Substitutions in a nanobody against flavin reductase

The target is a flavin reductase from Actinomycetes.

Target sequence: MAEPAPQPRPVEPGRFRAVMSRFATGVAVVTCVQERFDHAMTANSFTSVSLDPPLVLVCVENDSRFHEAITAAGAWSVSVLDAGSAGRARWFATRGRPLVGQFDSTPTTRSALTGALVLDGAIASLDCRTVAVHPAGDHDIVVGEVLDLAAQAAGGDPLLYFGSRFRGLAPES

Starting nanobody, numbered sequentially along the chain: EVQLVESGGGLVQAGESLRLSCAASGSTIKNQPAGWYRQPPGKQREGVAAILRNGELYYAESVKGRFAISKANAKNTVYLQMNSLRPEDTAVYYCKVTIDDLAYWGQGTQVTVSS

Every structure and every shift in binding described here is a prediction, not a measurement.

Step 1 makes Y58→R in the binder's CDR2, and predicted affinity falls sharply. Y58 only grazes target A112, yet with arginine there the nanobody can no longer be placed reliably on the target. A positive charge is probably a poor match for the nonpolar target loop at A112 and L113. The starting design remains the incumbent.

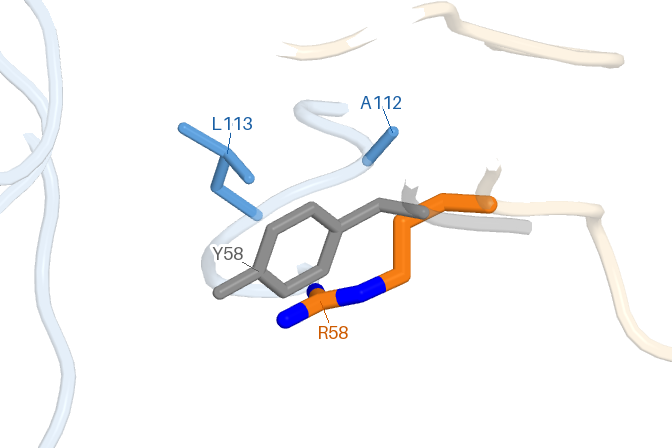
Y58→R beside target A112 and L113, with the old side chain in gray, the new one in orange and target residues in blue. Here and below, any dashes link polar atoms that lie close in one sampled model; only those that persist from model to model count as bonds in the text.

Step 2, L52→E in CDR2, ranks far lower than the incumbent. The leucine lies against target L113 and D148, while the glutamate variant has no dependable modelled complex. The likely cost is twofold: L113 loses a nonpolar partner, and a negative charge arrives next to the acidic D148.

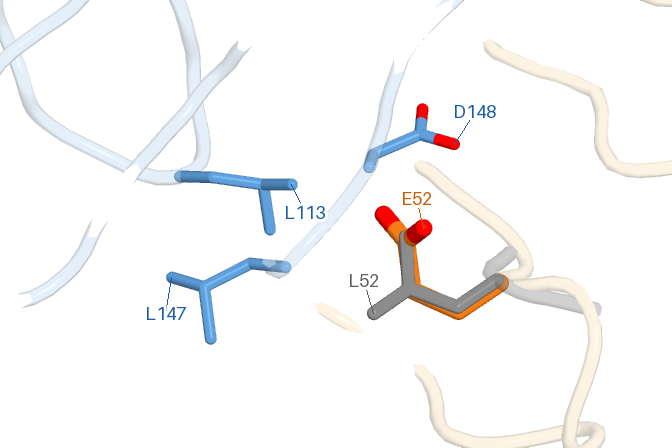
L52→E with target L113, L147 and D148.

Step 3 pairs Y58→L in CDR2 with L102→I in CDR3, and predicted affinity falls a long way. L58 finds no lasting partner. L102 rests on target A151 and A153, but the isoleucine reaches only A153. Binder A103 gains a backbone hydrogen bond to target A153, while binder G47 loses its backbone bond to target R110 and binder L52 leaves target L113 and D148. Neither substitution can be assigned the loss alone.

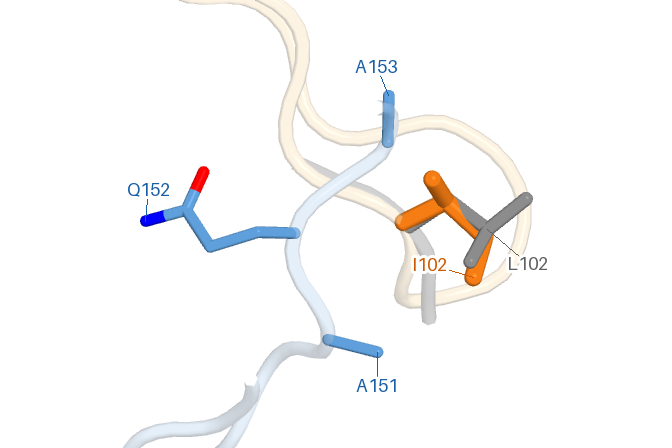
L102→I with target A151, Q152 and A153.

In step 4, T98→A and Y104→W, both in CDR3, together rank far lower. Threonine sits against target A150, which the smaller alanine hardly reaches. Tryptophan meets target A153 just as tyrosine does, with no new partner for its larger ring. In the framework, Q44 loses its packing against target T108 and its hydrogen bond to that residue's backbone. Either substitution could be responsible.

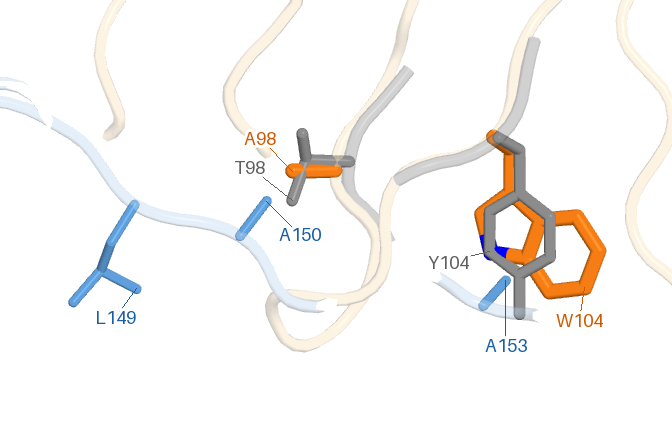
T98→A and Y104→W with target L149, A150 and A153.

Step 5 makes L102→N alone, and predicted affinity falls steeply. Where leucine covers target A151 and A153, asparagine leaves the binding arrangement uncertain. The side chains are of broadly similar shape, so polarity is the likely problem: alanine methyl groups offer an amide nothing to replace its hydrogen bonds with water.

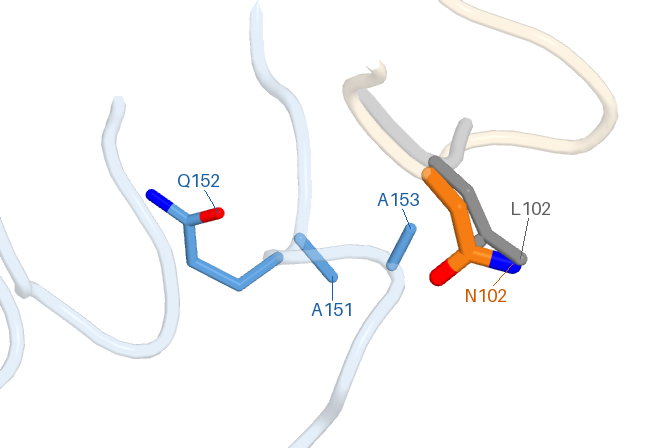
L102→N with target A151, Q152 and A153.

Step 6, A103→L in CDR3, ranks much lower. The backbone at this position keeps its hydrogen bond to target A151 and adds one to A153, and binder R53 forms a salt bridge with target D148. Against that, binder Q44 no longer packs against target T108, nor binder L52 against D148. The lost packing may outweigh the new polar contacts, though the contacts do not clearly explain so large a drop.

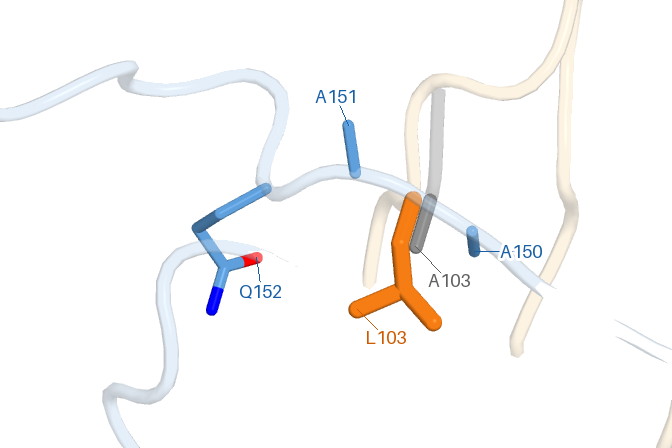
A103→L with target A150, A151 and Q152.

With P33→A in CDR1, step 7, predicted affinity rises. Proline and alanine both merely brush target D148, and the visible gain is elsewhere, as binder L52 comes to rest against target L147. Removing the rigid proline ring may let the neighboring loops settle closer to this target strand. The A33 design becomes the incumbent.

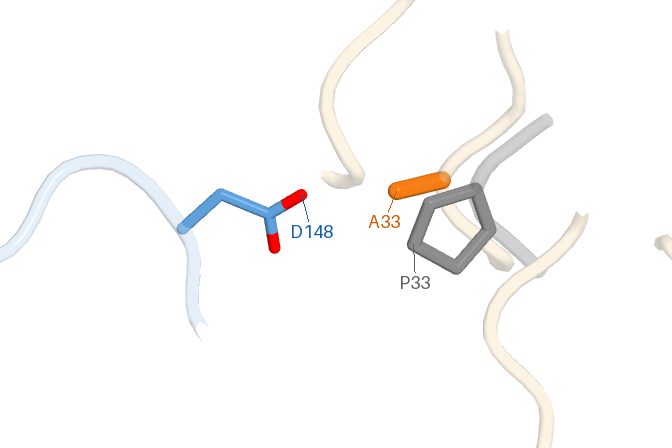
P33→A with target D148.

Step 8 makes Q32→G in CDR1, and predicted affinity is essentially unchanged. Neither glutamine nor glycine has a persistent contact with the target, which suggests that this side chain contributes little to the interface. The incumbent keeps Q32.

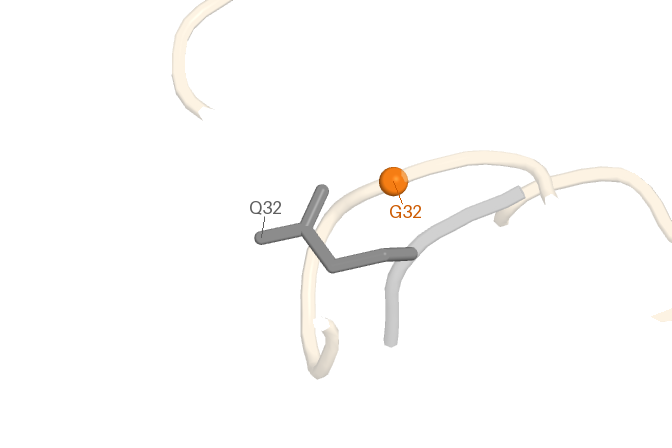
Q32→G, with no target residue near enough to be drawn.

Step 9 combines Q32→G with Y58→F and ranks higher. Position 32 still has no steady partner. Y58 in the incumbent leans on target L113, whereas phenylalanine reaches both L113 and L147, and binder A33 now sits against target D148. A ring without the hydroxyl plausibly suits these leucines better. Since Q32→G alone makes little difference, Y58→F is the likelier source of the gain. Both substitutions pass into the new incumbent.

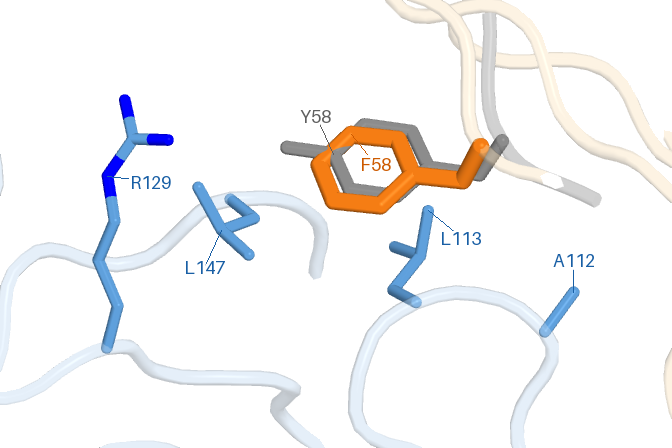
Y58→F with target A112, L113, R129 and L147.

Step 10 brings T98→Y and L102→V into CDR3, and predicted affinity falls sharply. In the incumbent, T98 hydrogen bonds to target D148 and L102 lies across target A151 and A153. The variant gives no trustworthy complex to compare. Tyrosine may be too bulky for the threonine's place and valine too short to span the alanines, but their effects are not separated.

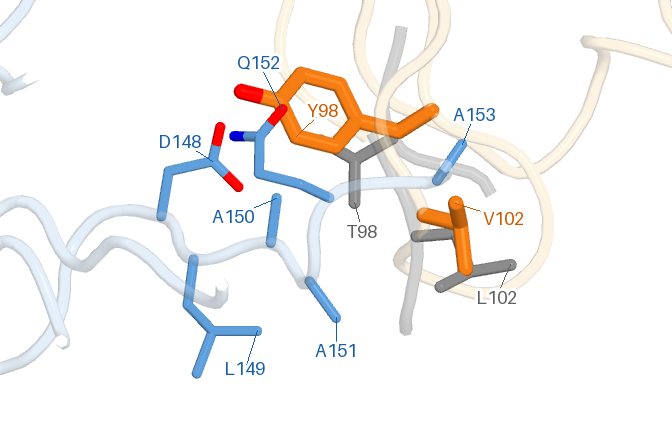
T98→Y and L102→V along target residues D148 to A153.

Step 11, E56→D in CDR2, ranks lower. Glutamate forms a salt bridge with target R129, and aspartate, with the same charge but one methylene fewer, apparently cannot reach. Binder L52 and F58 also come away from target L147, and binder A33 from target D148. New contacts, binder L52 against D148 and a salt bridge from binder R45 to target D120, do not make up the difference.

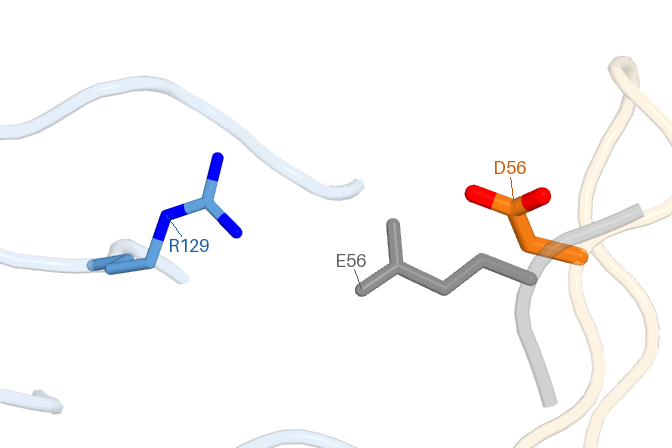
E56→D with target R129.

Step 12 restores the starting residues with A33→P and F58→Y, and the design ranks far below the incumbent. A33 sits against target D148 and F58 against target L113 and L147, but after the reversions no binding mode is predicted with confidence. This supports the value of A33 and F58 as a pair without dividing it between them.

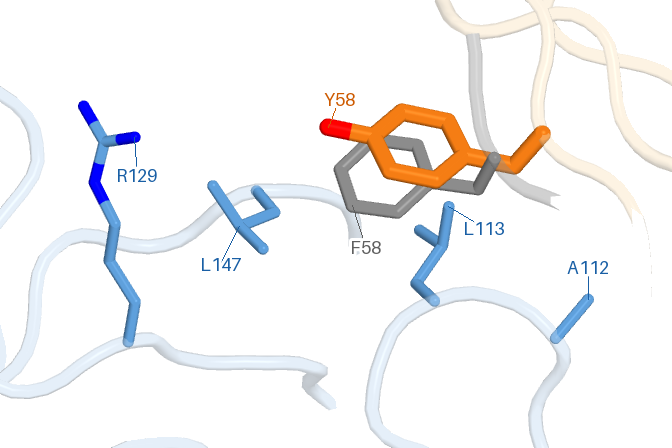
F58→Y with target A112, L113, R129 and L147.

In step 13, D101→E in CDR3 raises predicted affinity. Both residues make the same backbone hydrogen bond with target A151, and the only change elsewhere is that binder A103 loses its own backbone bond to A151. The contacts do not explain the gain. E101 joins G32, A33 and F58 in the incumbent.

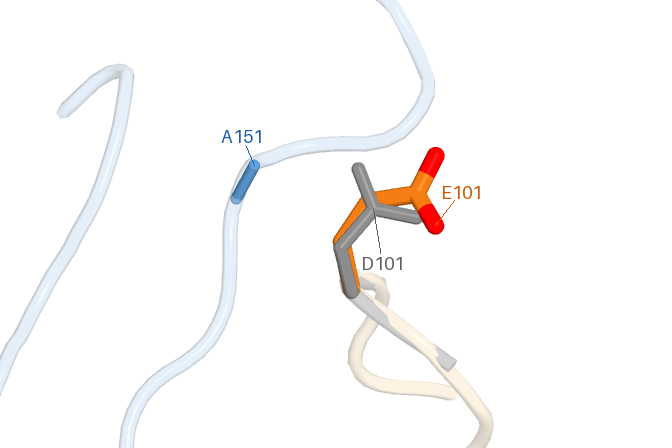
D101→E with target A151.

Step 14 makes F58→R, and predicted affinity falls steeply. Phenylalanine covers target L113 and L147, while the arginine variant finds no convincing placement, as in step 1. Arginine would put a charge against those leucines and near the positive target R129, which probably accounts for both results.

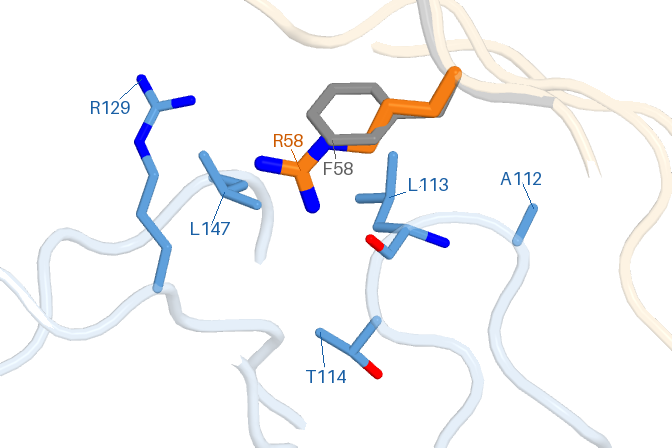
F58→R, laid onto the earlier design's pose, with target A112, L113, T114, R129 and L147.

Step 15, F58→Y on its own, ranks lower. Tyrosine holds on to target L113 but not L147. Binder A33 slips off target D148, and framework Y37 loses its packing against target S111 and its hydrogen bond to the backbone of A112. Binder A103 regains its bond to target A151 and binder Y104 meets target A153, without offsetting the loss. The hydroxyl is the only chemical difference, and it seems to keep the ring from seating against both leucines.

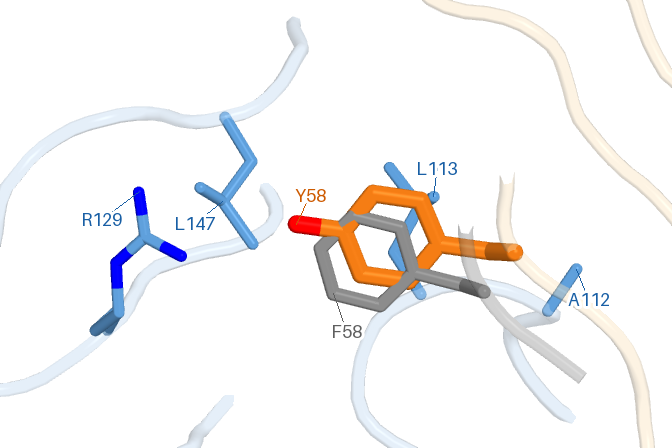
F58→Y among target A112, L113, R129 and L147.

Step 16 couples F58→L with L102→S, and the fall in predicted affinity is large. The incumbent's residues cover separate nonpolar patches of the target, L113 with L147 and A151 with A153, and the variant's modelled complex is too uncertain to read. Both replacements are smaller and serine is also polar, so poorer coverage of either patch could be the cause.

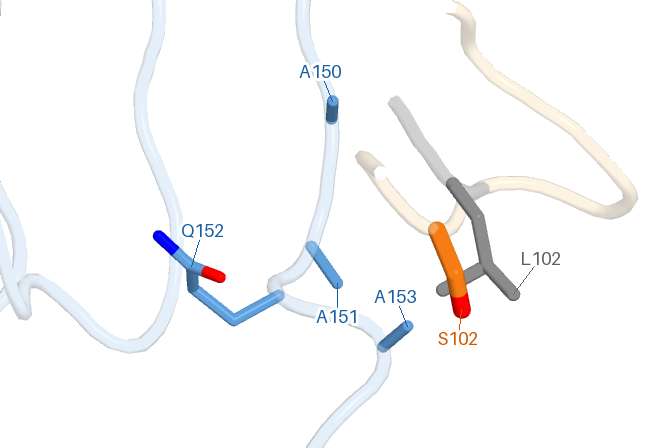
L102→S with target A150, A151, Q152 and A153.

Step 17, E56→R, ranks below the incumbent. The salt bridge to target R129 disappears, as expected when like charges face each other, and the arginine only skims target L147. Binder A33 and Y37 lose the same contacts as in step 15, while binder A103 recovers its bond to target A151. Together with step 11, this suggests that position 56 needs both a negative charge and the reach of glutamate.

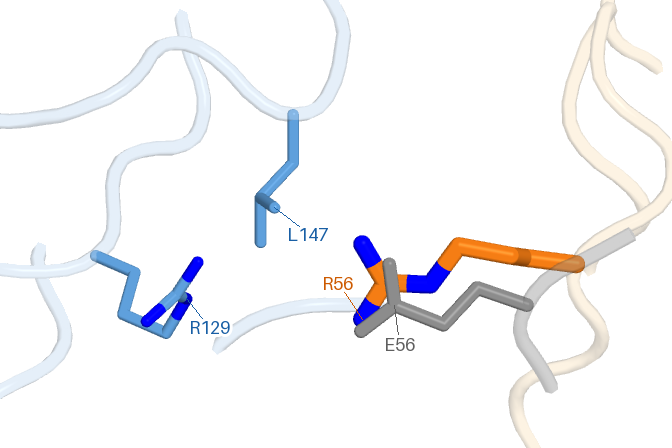
E56→R with target R129 and L147.

With A50→G in CDR2, step 18, predicted affinity falls sharply. The alanine methyl group touches target L113, and glycine has nothing to put in its place. Binder A33 again leaves target D148, and binder Y37 loses its packing against target S111 and its bond to A112. Binder R45 gains a backbone bond to target T108 and a salt bridge to D120, and binder A103 bonds to target A151. These gains appear to count for less than the missing methyl group, and glycine may also loosen the backbone.

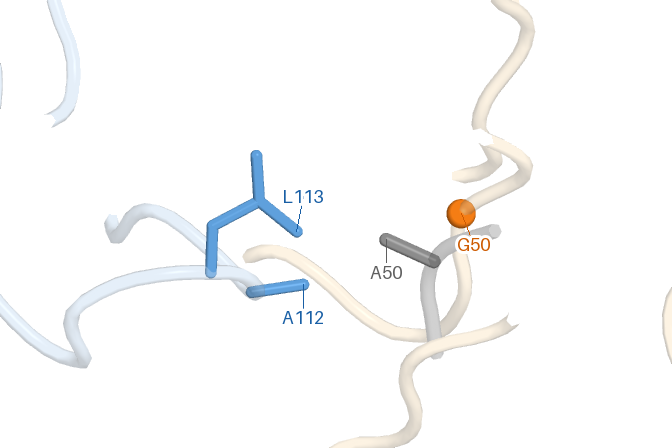
A50→G with target A112 and L113.

The best design overall is the incumbent from step 13, carrying Q32→G, P33→A, Y58→F and D101→E. It ranks far higher than the starting nanobody, and its interface is predicted with confidence.

Final sequence: EVQLVESGGGLVQAGESLRLSCAASGSTIKNGAAGWYRQPPGKQREGVAAILRNGELFYAESVKGRFAISKANAKNTVYLQMNSLRPEDTAVYYCKVTIDELAYWGQGTQVTVSS

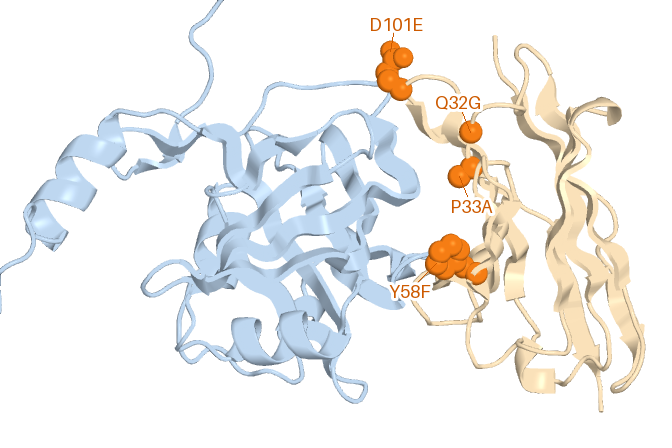
The whole final complex, with the target in pale blue, the binder in pale orange and the side chains that differ from the start as orange spheres.

Against this target, the predictions favor close nonpolar coverage of target L113 and L147 by CDR2. That means alanine at binder position 50, leucine at 52 and phenylalanine at 58, where even the added hydroxyl of tyrosine ranks lower. Beside this patch they favor glutamate at 56, long enough to pair with target R129. In CDR1, alanine is preferred to proline at 33, next to target D148, while glutamine and glycine do about equally well at 32.

In CDR3, the favored residue at 102 is leucine, spanning target A151 and A153. Asparagine there ranks far lower, as do designs with isoleucine, valine or serine, although each of those carries a second substitution. Threonine at 98 offers a hydrogen bond to target D148, but is never varied alone. Glutamate is preferred to aspartate at 101 for reasons the contacts do not reveal, and alanine to leucine at 103. The framework also carries part of the modelled interface, with Y37, Q44, R45 and G47 holding target T108 to A112 through packing and hydrogen bonds, though no substitution tests their side chains.

The predictions argue against charge facing the target's leucines, a polar side chain at binder 102, a shorter or oppositely charged residue at 56, and glycine at 50. Extra hydrogen bonds or salt bridges elsewhere are a poor guide on their own, since several designs gain them while losing packing and rank lower.